Client: My target is a cupin type-2 domain-containing protein from Pseudomonadota: MTKVKDTASLIGDTFNPFPEPYKSILGDSECKGLGDLFGLTQFGVNLEILEPNAQSALRHWHTKSDEFLYLLEGELCLIMDGGEQVMKRGMCVGFPGGVENGHHLVNRSDKQAKFIVIGSRVAGDKAHYPDDDFKWVEASSGNWVACRKDGTRY

My starting design is a nanobody of 124 residues: QVQLVESGGGLVQAGGSLRLSCAASERSFSRYSFGWFRQAPGKEREFVAAIRLMDDDTDYADSVKGRFTISRDNNKNTISLQMNSLKPEDTAVYYCAAARRGGYLQLPEEYEHWGQGTQVTVSS

How does it sit on the target?

Consultant: All the structures and outcomes here are computed rather than measured. Numbering runs sequentially along each chain, not by an antibody scheme.

In the binder's CDR1, R27 lies against target F15, S28 hydrogen-bonds to target D13, S30 bonds to the backbone of target G12, and R31 forms a salt bridge with target D13.

In CDR2, L53 rests on target helix residues D36 and L37. Binder M54 nestles among target L10, I11, K32, G33 and L37, pairing its backbone with that of I11. Binder D55 and D57 form salt bridges with target K5, and D57 also reaches target K3.

In CDR3, R101 lies against target D36, G39 and T41, close to the like charge of target R121, while G102 makes a backbone-to-backbone hydrogen bond with target D36. The binder's framework adds a hydrogen bond from Q1 to target N143.

Client: How does L53M+R101H+G103P change affinity for the target?

Consultant: It probably raises it, by prediction, so this design becomes the reference, the best so far and the base for further replacements. Binder H101 only grazes target D36, but the like-charge pairing with target R121 is gone, which may help. Binder M53 trades the helix for a faint touch on target I11, P103 has no stable partner, and G102 loses its backbone bond. Those thinner contacts don't explain the gain, and no single replacement can take the credit.

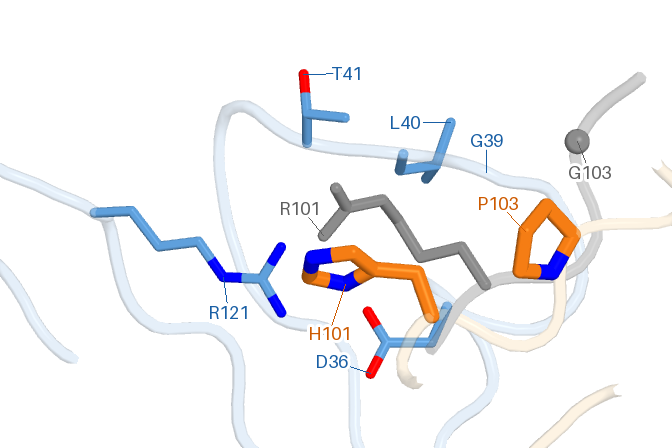
Binder R101H+G103P near target D36, G39 and R121, with old side chains gray, new ones orange and target residues blue. Throughout, dashed lines are the polar contacts of just the one model drawn; only those that persist from model to model count as bonds in the text.

Client: Would ordering R27K+M54F give me a better binder than I have now?

Consultant: No, a far worse one is predicted. Binder K27 still lies against target F15. Binder F54 keeps the backbone bond to target I11 and adds target G12 and K32 but loses L37, while binder M53 gains target L37 and binder D55 gains target L10. A rigid ring may fit here less well than flexible methionine, though K27 could share the blame.

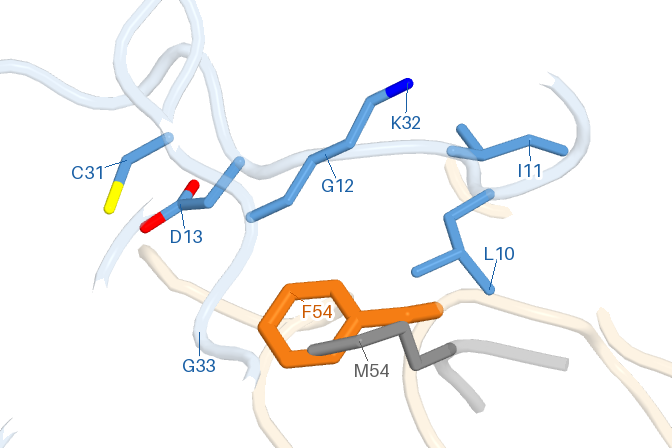
Binder M54F among target L10, I11, G12, K32 and G33.

Client: What is the expected binding outcome of R31S+R52M relative to the reference?

Consultant: Likely improved, and this is the new reference. Binder R52 touched target L37 but held a positive charge near target K5. M52 keeps the contact without the charge, plausibly easing repulsion. Binder M53 now settles on target D36 and L37, and binder M54 on target I11. Binder S31 gives up the salt bridge to target D13, so the two replacements need not both be helping.

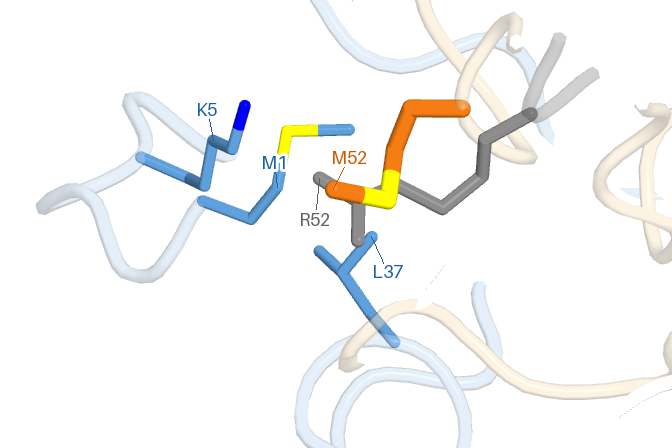
Binder R52M beside target K5 and L37.

Client: Does S31Y+G102R reduce the binder's affinity?

Consultant: Yes, predicted affinity falls sharply. In the reference, binder S31 brushes target D13, and binder G102 has regained its backbone bond to target D36. The new design cannot be placed reliably, so there are no new contacts to read. Arginine may crowd a close backbone approach, but the bulky tyrosine could also be responsible.

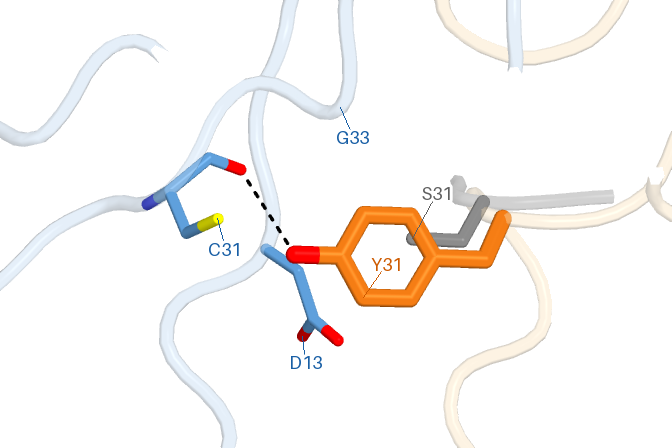
Binder S31Y with target D13, C31 and G33.

Client: Consider S28T+D59G. Does it raise, lower or preserve binding?

Consultant: It lowers predicted binding. Binder T28 rests against target D13 and F15 but lacks serine's hydrogen bond to D13, a possible cause. Binder position 59 has no lasting target contact either way, although glycine there could loosen the nanobody's own structure.

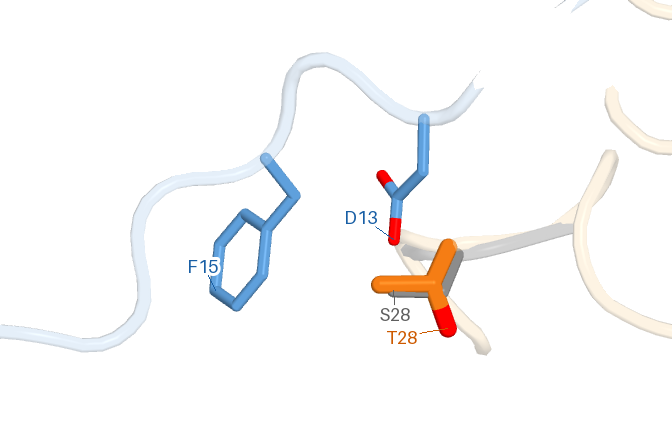
Binder S28T next to target D13 and F15.

Client: Should S28G be considered a gain-of-binding variant?

Consultant: No, it is expected to lose binding. Binder G28 hardly reaches target D13, where serine made a hydrogen bond. This lone replacement suggests that a well-placed hydroxyl matters, consistent with threonine also missing that bond.

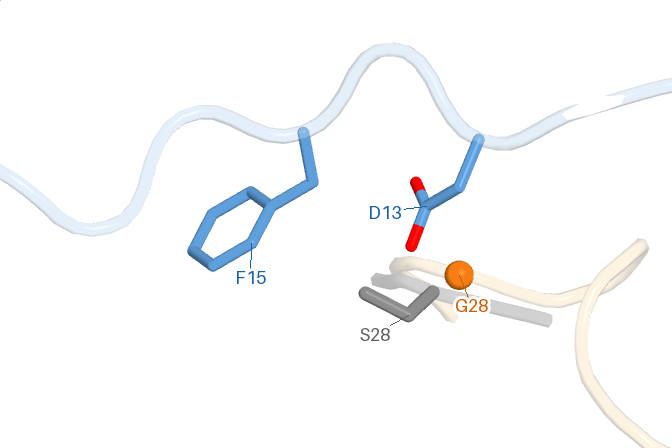
Binder S28G with target D13 and F15.

Client: How does L105Y change affinity?

Consultant: It probably lowers it, according to the prediction. Neither leucine nor tyrosine at this CDR3 position keeps in contact with the target, so the contacts don't explain the loss.

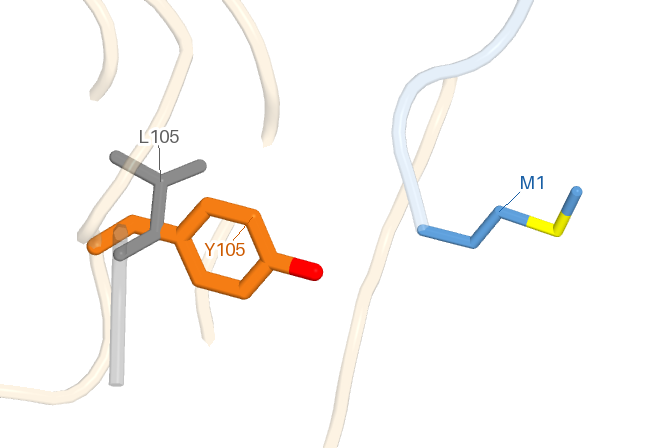
Binder L105Y with target M1.

Client: Would ordering R27S+P103K get me a better binder?

Consultant: No, the expectation is a worse one. Binder S27 loses arginine's contact with target F15. Binder P103, which in the reference sits against target F38 and G39, becomes a lysine that only skims target L37 and G39. Both sites lose packing, and either could account for the decline.

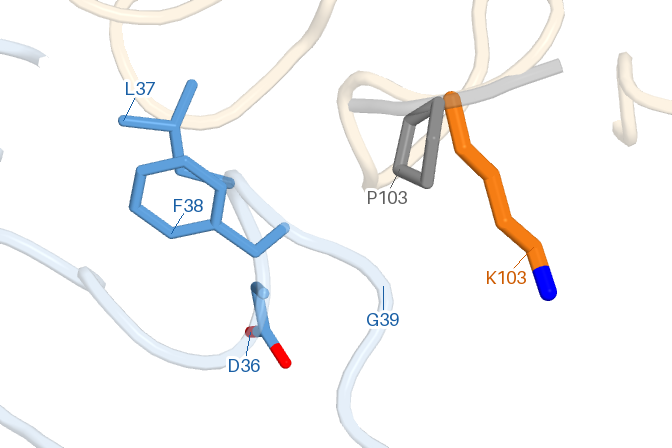
Binder P103K near target L37, F38 and G39.

Client: Give me the expected outcome of R27Y against the reference.

Consultant: Predicted binding is comparable, so the reference keeps R27. Binder Y27 lies against target F15 just as arginine does. That loop phenylalanine seems to need a broad surface beside it more than a positive charge.

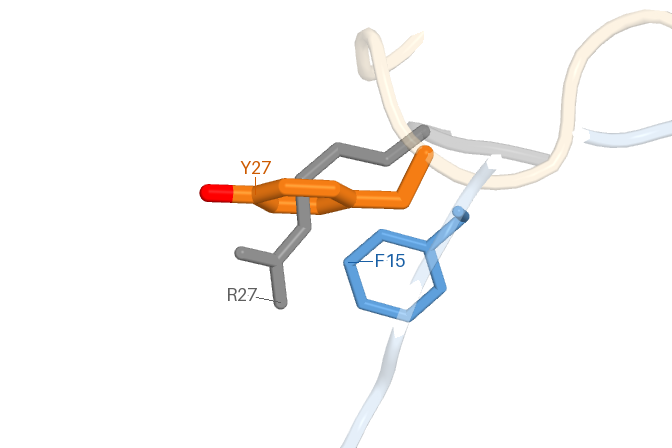
Binder R27Y beside target F15.

Client: Does S30G reduce affinity for the target?

Consultant: Yes, computed affinity decreases. Binder S30 hydrogen-bonds to the backbone of target G12, whereas G30 merely brushes target D13. Glycine has no side chain to offer that bond and may also make CDR1 more mobile.

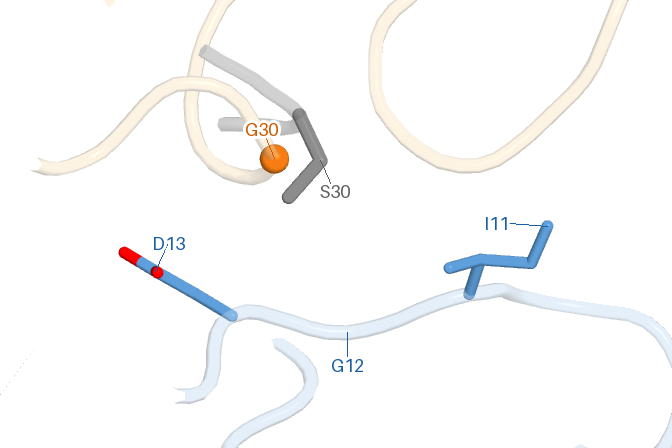
Binder S30G alongside target I11, G12 and D13.

Client: Take S31T+P103D. Is binding raised, lowered or preserved?

Consultant: Greatly lowered, in the prediction. Binder T31 makes fuller contact with target D13, and binder M52 gains target K5. But binder D103 swaps proline's fit on target F38 and G39 for glancing contacts with target T2, L37 and F38, and binder G102 loses its bond to target D36. A carboxylate may suit this largely nonpolar helix end poorly, though its effect isn't separated from threonine's.

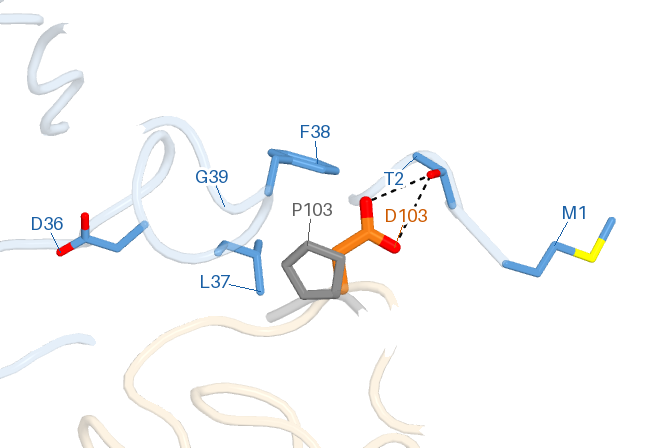
Binder P103D near target T2, D36, L37, F38 and G39.

Client: Should I count R27L+G102V as a gain-of-binding variant?

Consultant: No, it is predicted to lose a great deal of binding. The reference has binder R27 on target F15 and binder G102 bonded to target D36, but this design yields no trustworthy arrangement to compare. Branched valine might obstruct the backbone approach, though leucine's part is unknown.

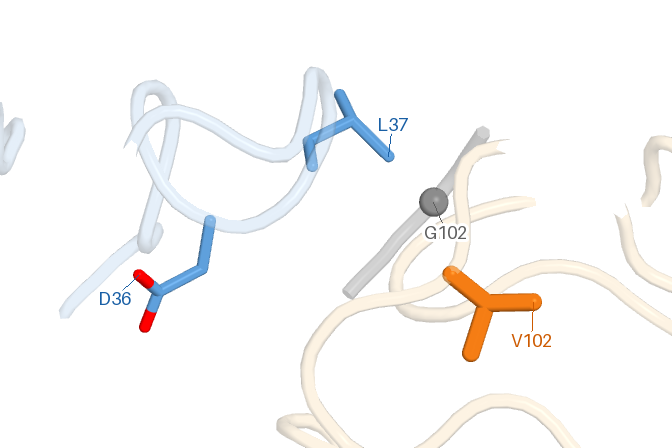
Binder G102V with target D36 and L37.

Client: What does M53Y+R100Y do to affinity?

Consultant: It probably lowers it steeply, as modelled. In the reference, binder M53 covers target D36 and L37, and binder R100 lightly touches target D36. How the new design would dock is uncertain. The rings may be too bulky against the helix, but that is conjecture.

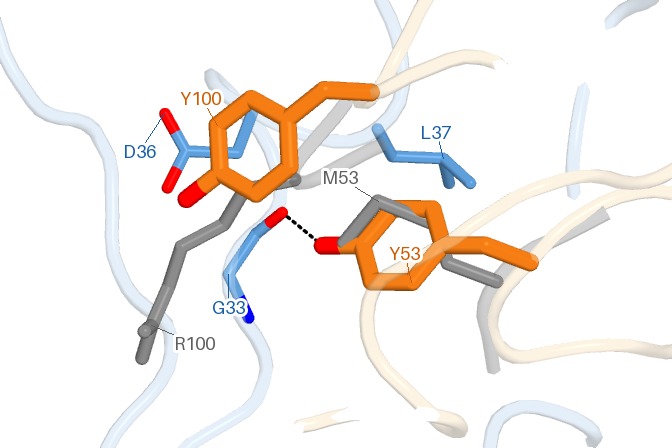
Binder M53Y+R100Y with target G33, D36 and L37.

Client: Would ordering S31R give me a better binder than the reference?

Consultant: Yes, a better binder is predicted, and it becomes the reference. Where serine only grazed target D13, the restored binder R31 lies along it and forms a salt bridge, and binder S30 adds a bond to the backbone of target D13. A long, positive side chain appears to suit this acidic loop. It also implies that R52M drove the earlier gain from R31S+R52M, despite the serine.

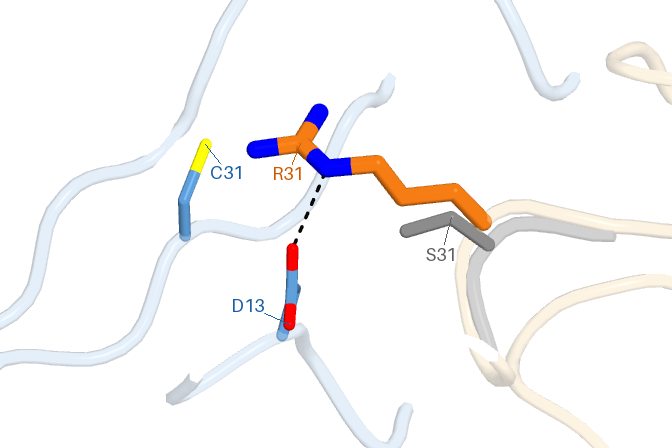
Binder S31R near target D13 and C31.

Client: What should I expect from R31M+M53K+H101R relative to the reference?

Consultant: Binding is expected to be severely impaired. Binder M31 touches target D13 without a salt bridge, and binder S28 and S30 lose their hydrogen bonds to that loop. Binder K53 stays on target D36 and L37. Binder R101 gains a salt bridge with target D36 but again approaches target R121. The lost CDR1 bonds and renewed repulsion may outweigh the new bridge.

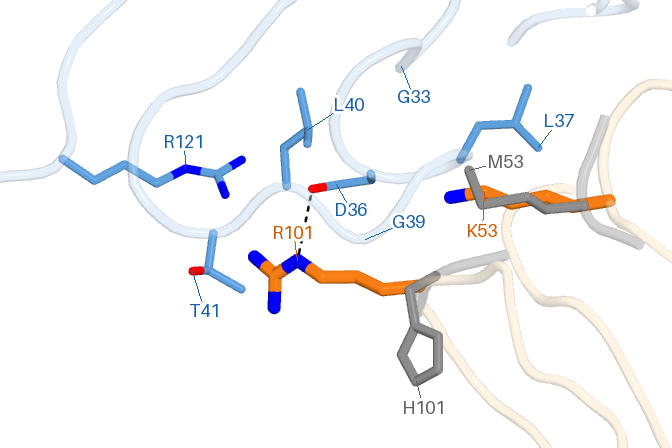
Binder M53K+H101R near target D36, L37, G39 and R121.

Client: Does S30N+Y104R reduce the binder's affinity?

Consultant: No, predicted affinity increases, making this the reference. Binder N30 keeps the bond to the backbone of target G12, drops the one to target D13 and gains contact with target I11, perhaps through its longer reach. Binder position 104 has no persistent target contact before or after, but an indirect effect is possible, so the gain belongs to the pair.

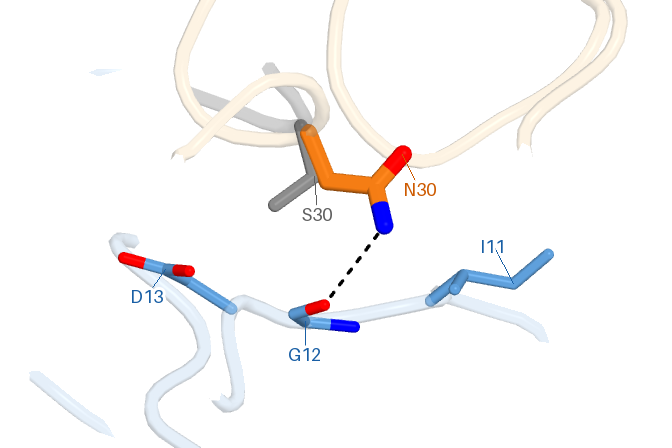
Binder S30N beside target I11, G12 and D13.

Client: Consider D55R+G102L. Does it raise, lower or preserve binding?

Consultant: It lowers predicted binding drastically, leaving no dependable placement. In the reference, binder D55 forms a salt bridge with target K5 and touches target L10, while binder G102 bonds to the backbones of target D36 and L37. Arginine would presumably repel that lysine, and leucine could crowd the helix.

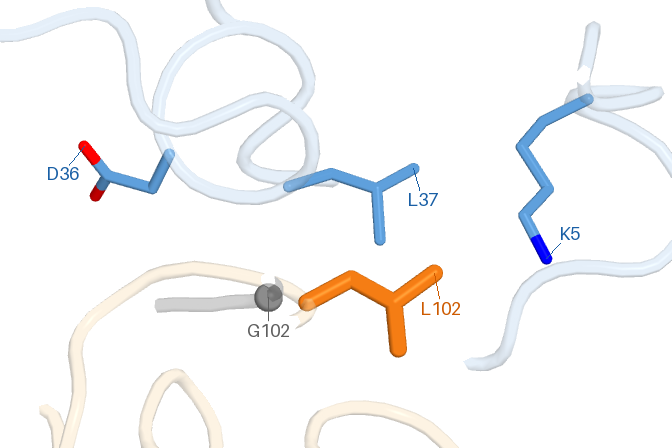
Binder G102L with target K5, D36 and L37.

Client: Which design comes out best overall?

Consultant: The one carrying S30N+R52M+L53M+R101H+G103P+Y104R. It is predicted to bind far better than the start, with a confidently modelled interface: QVQLVESGGGLVQAGGSLRLSCAASERSFNRYSFGWFRQAPGKEREFVAAIMMMDDDTDYADSVKGRFTISRDNNKNTISLQMNSLKPEDTAVYYCAAARHGPRLQLPEEYEHWGQGTQVTVSS

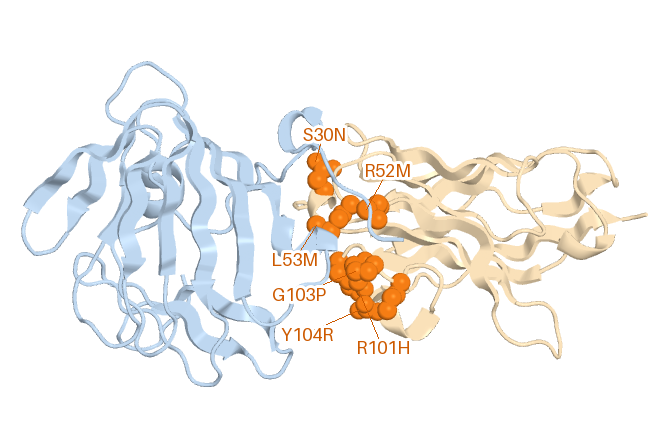
The whole final complex, with the target pale blue, the binder pale orange and side chains that differ from the start as orange spheres.

Client: So what does this target want from a binder?

Consultant: Along the target loop from I11 to F15, the predictions favor a large side chain such as arginine or tyrosine at binder position 27, hydrogen-bonding serine at 28 and asparagine at 30, and arginine at 31 to pair with target D13.

In CDR2, they favor flexible, uncharged methionines at 52, 53 and 54 around target L37, with acidic residues at binder 55 and 57 facing target K5. In CDR3, they favor glycine at 102, bonded to the target helix's backbone, and proline at 103 against target F38 and G39.

They argue against glycine at binder 28 or 30, tyrosine at 105, and positive charge near target K5 or R121. Rings at binder 53 or 54, charge at 103 and any side chain at 102 also look risky, although those replacements only ever appear alongside others.